Recognition of a carrier domain-containing protein by an antibody Fv

The surface covered by this antibody Fv is largely helical, with leucine, isoleucine and methionine side chains lying among charged ones. It belongs to a carrier domain-containing protein from Desulfovibrionaceae, of which the sequence here may be a single domain.

Target: MKELEELKSRLRNCLHTILELEPDLDDIELSHDLRDEFGMLKMLIERINEMELVEDDVARIESATVSFLEELQLPMSHVKVAAERRRFLQ

Starting design: VH: EVQLQQSGAELVKAGASVKLSCPASGLRLGIYFLHWVKQRPEQGLEWIGRILLVFRDTKFDPKFQGKATITADTSSNTAYLQLSSLTSEDTAVYYCARQTLSHFKYWGQGTTLTVSS VL: DIQMTQSSSSFSVSLGDRVTITCKATEDIDNNLAWYQQKPGSAPRLLISGASNLHTGVPSRFSGSGSGKDYTLSITSLQTEDVATYYCQQADPDSATFGGGTKLEIK

Backbone model:
């Protein structure tokens, strides 16, 4: 009960961190696949309350998010992206 | 035109199992549905099931419960369809497709499976 | 589960014809409907999403319409390359289902 709500909160925070970067990526050419993935992110956030989550599920998306943020940092010189990465890793 | 490179044709004996593969790159986060679709010779499209890649969560058409298993390996960026206890009814082309919101946007070229007696 | 029915399995058509293909769902699917074209030996190709949204690169002679349970795909001024089988689909990711297909054949 409390554990499930904590997992949902972690997942929601993770996905919102990624979505907050979307406007900052306007000046970088993104693949069509990445733009499609942002659309799916928005849908997933709306479905979080309906999800049954376990620790492994959330840890996997958190790890993928860290990798995503690290990759974006290489093609972008952007202080906001670096700050979000550090906060997420804490 | 074809965006998903599926594994090559298979010829297998009845009673055996087969495992077909399709690219399942994470697109960084793996937040998409990857579907498998069956088409027997001269027949229509049948939905088998799908996996939500990031959570490895699967759903199947009831007709394929117990026949089909869908898995994914994120380290190799590959999704798999396993079919068990093969019969001549399993002879078909098997497509993978990636769903974007309300439609299957990307399709594989299809893998032909032939089940021999 | 939602079933999708295409009432005609085939049409005999002539070049230049206007062709209308219908698709009916057993439940209201709120325009969550896609149309695909398939030629022999090839994978299906998306034509229409969301009942009426033409996919990039699809000729404007294709159009989709409908709501609720009843949907149509229209082809105006049929071309040789339009001879194919057409499938409707409701794309619920937990139970996607296809119509039985409608094959266009030249008279």
């Amino acid at each position: 009960m409390k554990e499930l709500e904590e997992l949902k909160s972690r997942l929601r925070n993770c996905l919102h961190t990624i979505l907050e970067l979307e406007p900052d990526l306007d000046d970088i050419e993104l693949s069509h696949d990445l733009r499609d993935e942002f659309g799916m992110l928005k849908m997933l956030i709306e479905r979080i309350n309906e999800m049954e989550l376990v620790e492994d599920d959330v840890a996997r998306i958190e790890s993928a998010t860290v990798s995503f943020l690290e990759e974006l940092q290489l093609p972008m010189s952007h202080v906001k992206v670096a700050a979000e990465r550090r906060r997420f890793l804490q | 035109e074809v965006q998903l490179q599926q594994s090559g044709a298979e010829l297998v004996k009845a009673g055996a199992s087969v495992k077909l593969s399709c690219p399942a790159s994470g697109l960084r986060l793996g937040i998409y549905f990857l579907h498998w679709v069956k088409q027997r010779p001269e027949q229509g499209l049948e939905w088998i099931g799908r996996i939500l890649l990031v959570f490895r969560d699967t759903k199947f058409d009831p007709k394929f419960q117990g026949k089909a298993t869908i898995t994914a390996d994120t380290s190799s960026n590959t999704a798999y369809l396993q079919l068990s206890s093969l019969t001549s009814e399993d002879t078909a082309v098997y497509y993978c497709a990636r769903q974007t919101l309300s439609h299957f946007k990307y399709w594989g070229q299809g893998t032909t499976l032939t089940v021999s007696s | 589960d939602i079933q999708m029915t295409q009432s005609s399995s085939s049409f005999s058509v002539s070049l230049g014809d206007r062709v209308t293909i219908t698709c009916k769902a057993t439940e209201d699917i709120d325009n969550n409907l896609a149309w695909y074209q398939q030629k022999p030996g090839s994978a299906p190709r998306l034509l229409i999403s969301g009942a009426s949204n033409l996919h990039t690169g699809v000729p404007s002679r294709f159009s989709g319409s409908g709501s609720g349970k009843d949907y149509t795909l229209s082809i105006t001024s049929l071309q040789t390359e339009d001879v194919a089988t057409y499938y409707c689909q409701q794309a619920d990711p937990d139970s996607a289902t296809f119509g039985g297909g409608t094959k266009l054949e030249i008279k």

Binder residues are labeled heavy or light and numbered sequentially along each chain, not by an antibody convention. All structures are computed models, and the effects on binding are predicted from them, not measured.

In the starting design, heavy Leu29 and Ile31 of CDR-H1 and heavy Phe55 of CDR-H2 supply much of the nonpolar contact. Salt bridges join heavy Arg28 to target Glu71, heavy Arg98 to target Asp33, heavy Lys105 to target Asp36, and light Asp94 to target Arg47. Each variant is made from and compared with the reference, the best design so far.

1. The predicted effect of heavy G30D, I31S and F55I with light D94H on binding is negative. In the reference, heavy Ile31 rests against target Met40, Leu41, Leu44 and Ile61, and heavy Phe55 against target Leu11, Leu44, Met51, Leu53 and Asp57. The variant cannot be placed reliably, so its contacts are unknown. Smaller side chains may leave this nonpolar surface uncovered, while the other swaps put an acid near target Glu37 and remove the one paired with target Arg47.

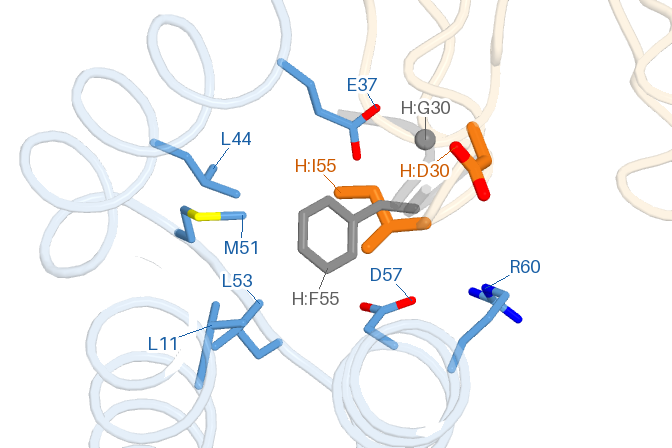
Heavy F55I and G30D, laid onto the reference pose near target Glu37, Leu44, Met51 and Leu53, with old side chains gray, new ones orange and target residues blue. Throughout, dashed lines are the polar contacts of just the one model drawn; the text follows the consensus of the predictions, so the two can differ.

2. When heavy L29F, G30K, I31L and F33Y are modeled, the stability of the complex is about unchanged, and the reference stays. Heavy Phe29 adds contact with target Ile18 and Phe68, heavy Tyr33 hydrogen-bonds to target Arg47, and the CDR-H1 backbone bonds more extensively to target Glu37. Heavy Leu31, however, lacks isoleucine's contact with target Met40. The loop seems to tolerate this combination, but its added contacts bring no clear advantage.

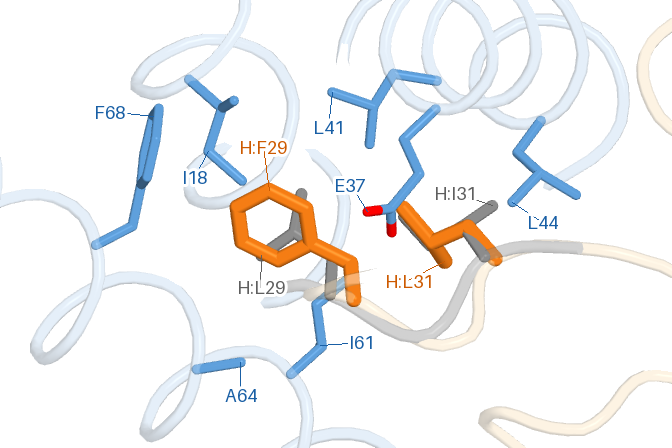
Heavy L29F and I31L among target Ile18, Glu37, Leu41, Leu44, Ile61 and Phe68.

3. The variant with heavy R28N and I31L is predicted to be a worse binder than the reference. Heavy Arg28 lies against target Glu71 and pairs with its charge, which the shorter, neutral asparagine cannot do. No dependable pose emerges. Since I31L was tolerated in the preceding combination, suspicion falls on R28N, though neither swap is isolated.

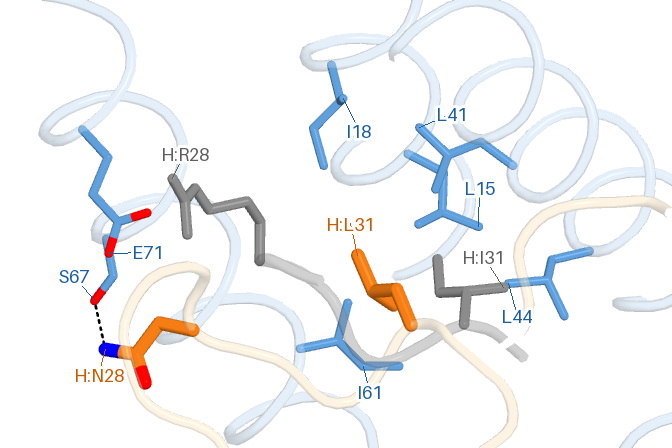
Heavy R28N and I31L with target Leu41, Leu44, Ile61, Ser67 and Glu71.

4. Should the binder carry heavy G26D and Y106F, its affinity is expected to fall. Heavy Gly26 has no lasting contact with the target, whereas heavy Tyr106 in CDR-H3 hydrogen-bonds to target Asp33. The variant's placement is uncertain, but phenylalanine lacks the hydroxyl for that bond. Aspartate in place of glycine could also restrict CDR-H1 or bring unwelcome charge toward an acidic surface.

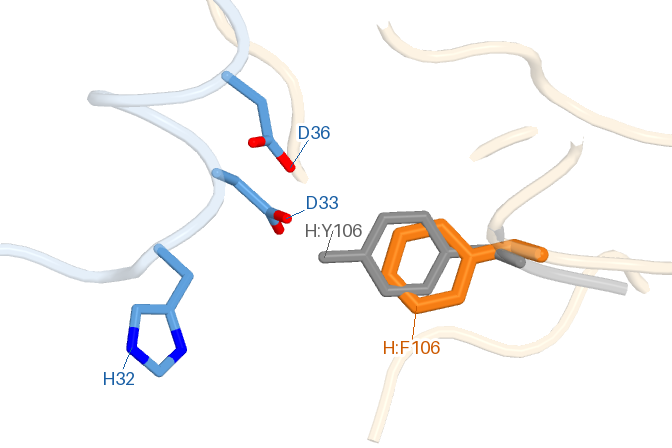
Heavy Y106F beside target His32, Asp33 and Asp36.

5. Heavy L29P and T100V together have a negative effect on computed binding. Heavy Leu29 touches target Glu37 and Ala64 and bonds to that glutamate through its backbone, while heavy Thr100 in CDR-H3 rests on target Asp36. The new contacts cannot be read with confidence. Proline has no amide hydrogen to donate and constrains the chain, so it may disrupt the backbone bond.

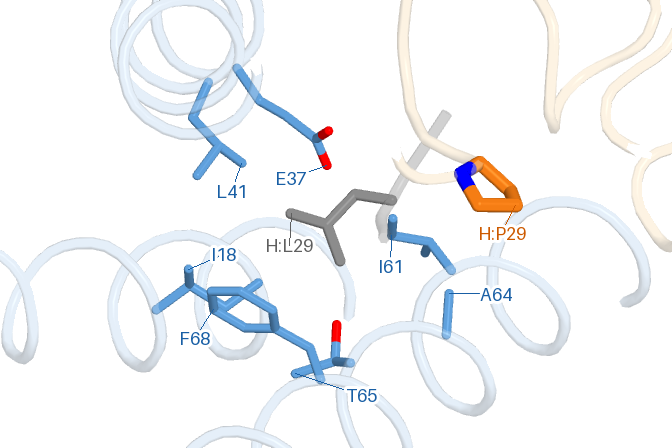
Heavy L29P, laid onto the reference pose near target Glu37, Leu41, Ala64 and Phe68.

6. When heavy R28E is modeled alone, the complex is destabilized. The swap replaces the positive partner of target Glu71 with another carboxylate. Although the variant settles into no clear pose, loss of the salt bridge, perhaps with repulsion, is the likely cause, and it agrees with the result of the variant containing R28N.

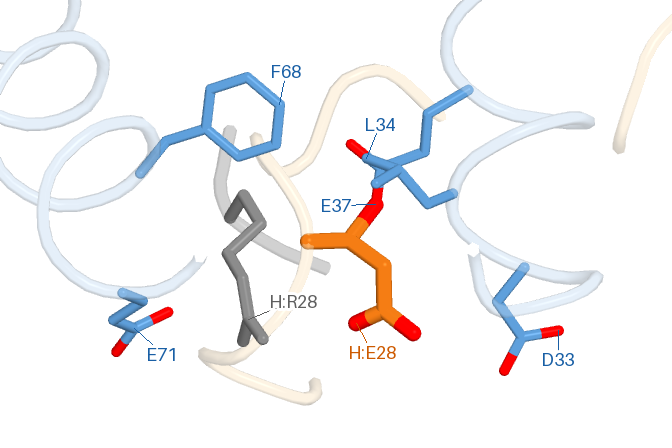
Heavy R28E with target Asp33, Leu34, Glu37, Phe68 and Glu71.

7. The variant with heavy L29I and T100V is predicted to be a far better binder, and it becomes the reference. Heavy Ile29 keeps the backbone bond to target Glu37 and trades contact with target Ala64 for the larger Leu41 and Phe68. Heavy Val100 rests on target Asp36, as threonine did. Elsewhere, the backbone of heavy Arg28 bonds to target Glu37, heavy Leu52 meets target Met51, and heavy Gln99 meets target Met40, while heavy Val54 loses its backbone bond to target Arg60. This design differs from variant 5 only at heavy position 29, so isoleucine is clearly favored over proline. The share owed to T100V is unknown.

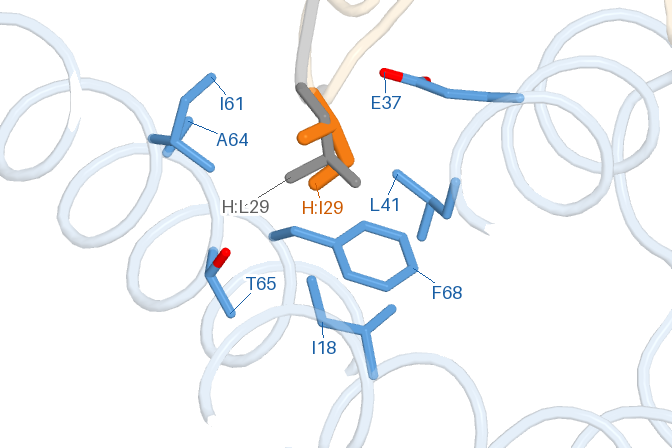
Heavy L29I among target Ile18, Glu37, Leu41, Ala64 and Phe68.

8. Should the binder carry heavy G26K and light D94E, its predicted affinity falls sharply. Heavy Gly26 only grazes target Asp33, and light Asp94 in CDR-L3 pairs with target Arg47. Glutamate keeps the charge but adds length, which might spoil that pairing, and heavy position 26 may need glycine's flexibility. Without a trustworthy pose, the contacts do not explain so large a loss.

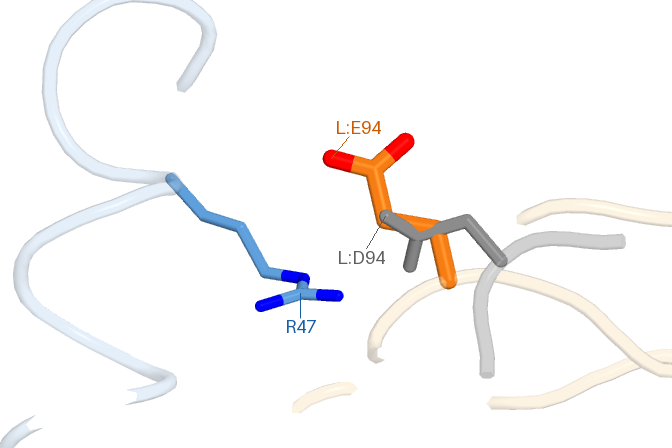
Light D94E, laid onto the reference pose beside target Arg47.

9. The predicted effect of heavy V54W and D57I on binding is strongly negative. In CDR-H2 of the reference, heavy Val54 lies against target Ile61 and heavy Asp57 against target Met51. The variant's position is unresolved. Tryptophan may be too bulky, or the aspartate may help shape the loop; either way, more nonpolar surface does not ensure a better fit.

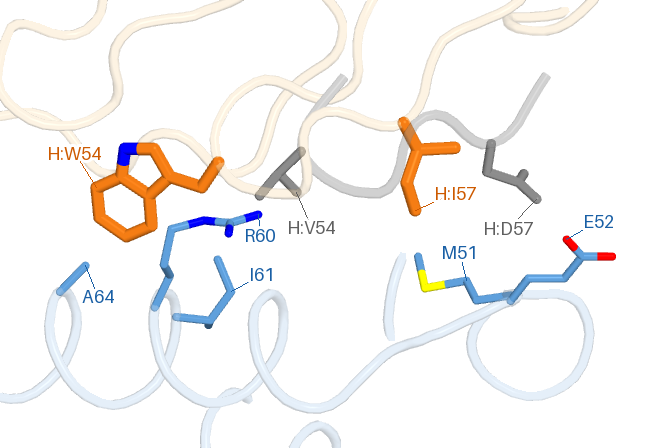
Heavy V54W and D57I with target Met51, Glu52, Arg60 and Ile61.

10. When heavy L27V, G30F, I31L and F33E are modeled, the complex is greatly destabilized. In the reference, heavy Leu27 and the backbone of heavy Gly30 engage target Glu37, heavy Ile31 sits in the nonpolar patch, and heavy Phe33 covers target Met40, Met43 and Arg47. No reliable arrangement replaces these contacts. Burying a glutamate against methionines and crowding the glycine site are both plausible costs, but they cannot be separated.

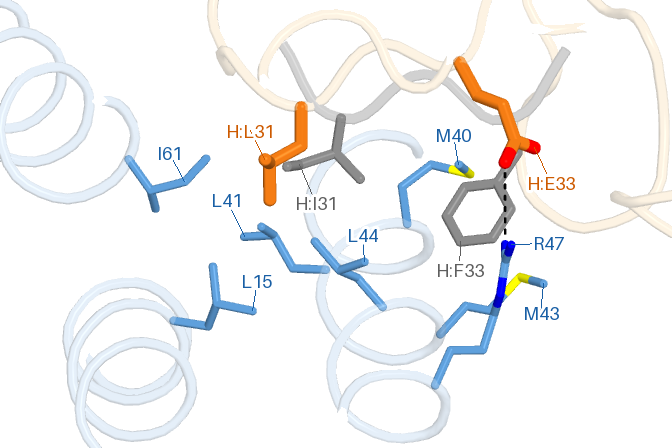
Heavy I31L and F33E with target Met40, Leu41, Met43, Leu44 and Arg47.

11. The variant with heavy R50Y and F55Y is computed to be a far worse binder than the reference. Heavy Arg50 in CDR-H2 lies close to target Arg47, so removing its charge might have helped. Heavy Phe55, however, sits in mostly nonpolar surroundings, including target Leu11, Leu44, Met51, Leu53 and Ile61, where a hydroxyl may be costly. With the new pose in doubt, either swap could be responsible.

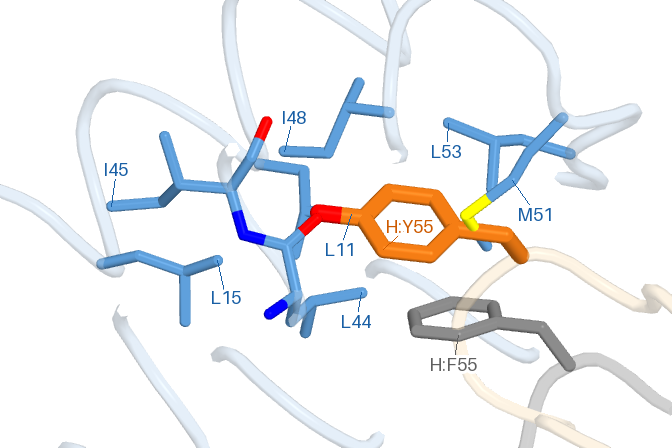
Heavy F55Y, laid onto the reference pose among target Leu11, Leu44, Ile48, Met51 and Leu53.

12. Should the binder carry heavy L52I and L101M with light P93L and S95G, its affinity is expected to rise, and all four swaps pass into the reference. Heavy Met101 keeps leucine's contact with target Gly39 and extends to Met43. Light Leu93 settles against target Met43 and Arg47, which proline only brushed. Heavy Ile52 gives up target Met51 and just reaches Leu44, and light position 95 still makes no steady contact. Elsewhere, heavy Ile29 gains target Ile18, heavy Tyr106 bonds to target Asp33, and heavy Phe33 loses target Met43 and Arg47. Better coverage by the longer side chains may explain the gain, though no swap is tested alone.

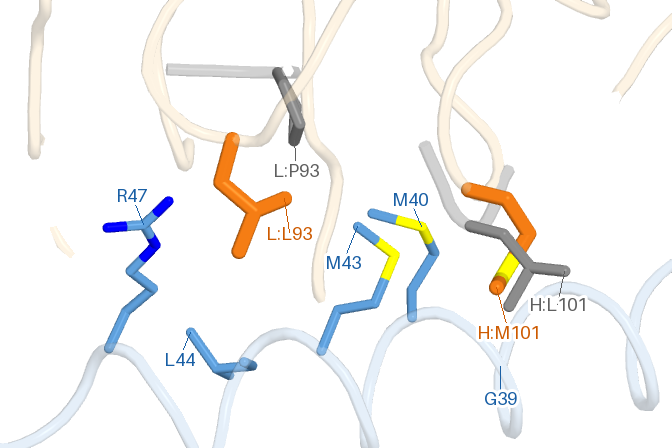
Heavy L101M and light P93L with target Gly39, Met40, Met43, Leu44 and Arg47.

13. The effect of heavy F33V on predicted binding is positive, and the swap is carried forward. Valine touches target Met40 and Leu44, just as phenylalanine did, so the differences lie with its neighbors. Heavy Ile31 gains target Leu15, heavy Ile52 closes onto target Leu44, and heavy Phe55 exchanges target Leu11 and Asp57 for Ile48. A smaller side chain that remains nonpolar probably lets the surrounding residues seat better.

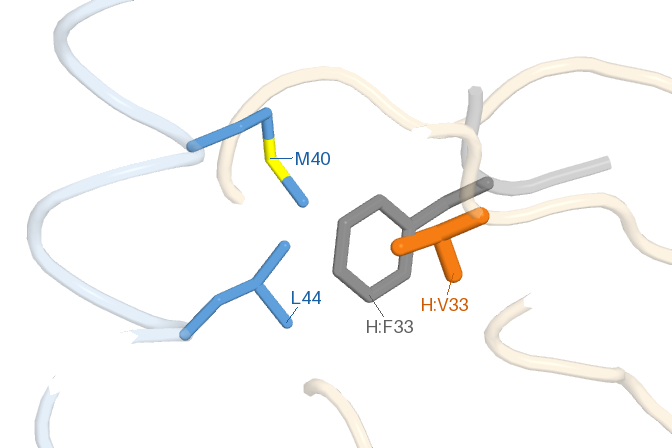
Heavy F33V against target Met40 and Leu44.

14. When heavy F55Y is modeled alone, the complex is strongly destabilized. Tyrosine retains contact with target Ile48, Met51 and Leu53, and it also touches target Leu44 and hydrogen-bonds to its backbone. Meanwhile, heavy Arg28 loses its packing and hydrogen bonds with target Ser67. The new bond may fail to repay the cost of stripping water from the hydroxyl, or making room for it may shift the binder. This swap could also account for the loss in variant 11.

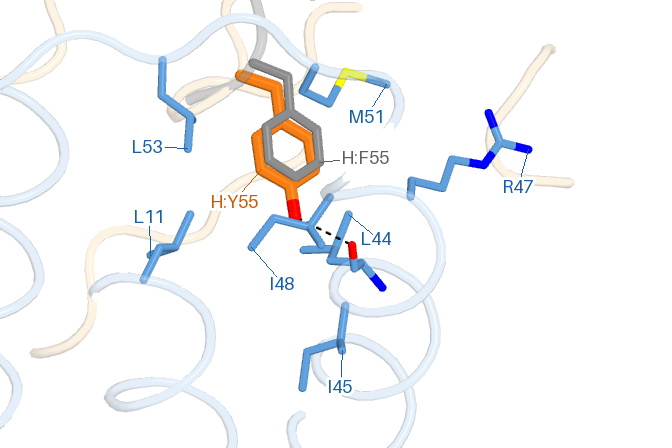
Heavy F55Y among target Leu44, Ile45, Ile48, Met51 and Leu53.

15. The heavy I29L variant, which restores the starting residue, is predicted to be a worse binder than the reference. Both isomers touch target Ile18, Glu37 and Phe68 and keep the backbone bond to Glu37, so their own contacts do not explain the difference. Nearby, however, heavy Ile31 loses target Leu15 and Leu44. Isoleucine, branched close to the backbone, may hold CDR-H1 in a shape that serves this neighbor, in keeping with variant 7.

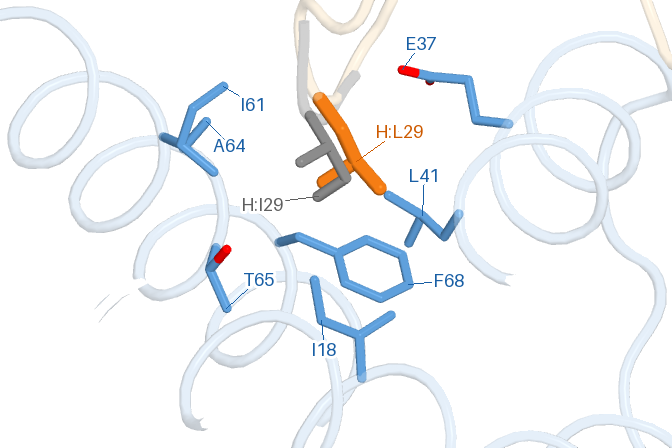
Heavy I29L among target Ile18, Glu37, Leu41 and Phe68.

The best design overall is variant 13, predicted to bind far better than the start and modeled with a confident interface. It carries heavy L29I, F33V, L52I, T100V and L101M, with light P93L and S95G.

Final design: VH: EVQLQQSGAELVKAGASVKLSCPASGLRIGIYVLHWVKQRPEQGLEWIGRIILVFRDTKFDPKFQGKATITADTSSNTAYLQLSSLTSEDTAVYYCARQVMSHFKYWGQGTTLTVSS VL: DIQMTQSSSSFSVSLGDRVTITCKATEDIDNNLAWYQQKPGSAPRLLISGASNLHTGVPSRFSGSGSGKDYTLSITSLQTEDVATYYCQQADLDGATFGGGTKLEIK

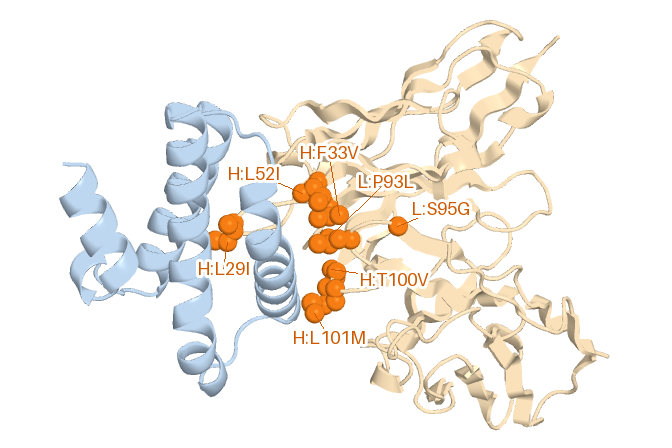
The whole final complex, with the target pale blue, the binder pale orange and the side chains that differ from the start as orange spheres.

Against this target, the predictions favor closely fitted nonpolar side chains at the core of the interface. Heavy Ile29 meets target Ile18 and Phe68; heavy Ile31 meets target Leu15, Leu41, Leu44 and Ile61; heavy Val33 meets target Met40 and Leu44; and heavy Phe55 meets target Ile48, Met51 and Leu53. Single swaps in the heavy chain support isoleucine over leucine at 29, valine over phenylalanine at 33, and phenylalanine over tyrosine at 55. Heavy Met101 and light Leu93, which cover target Met43, are favored only as part of a group.

Around this core, the models favor arginine at heavy 28 opposite target Glu71 and a CDR-H1 backbone free to bond to target Glu37. They also retain heavy Lys105, heavy Tyr106 and light Asp94 as partners for target Asp36, Asp33 and Arg47, respectively. The clearest things to avoid are an acid at heavy 28 and a hydroxyl on the ring at heavy 55. Combined swaps also argue against proline at heavy 29 and, less firmly, against polar or acidic replacements such as serine at heavy 31 and glutamate at heavy 33, or added bulk at heavy 54.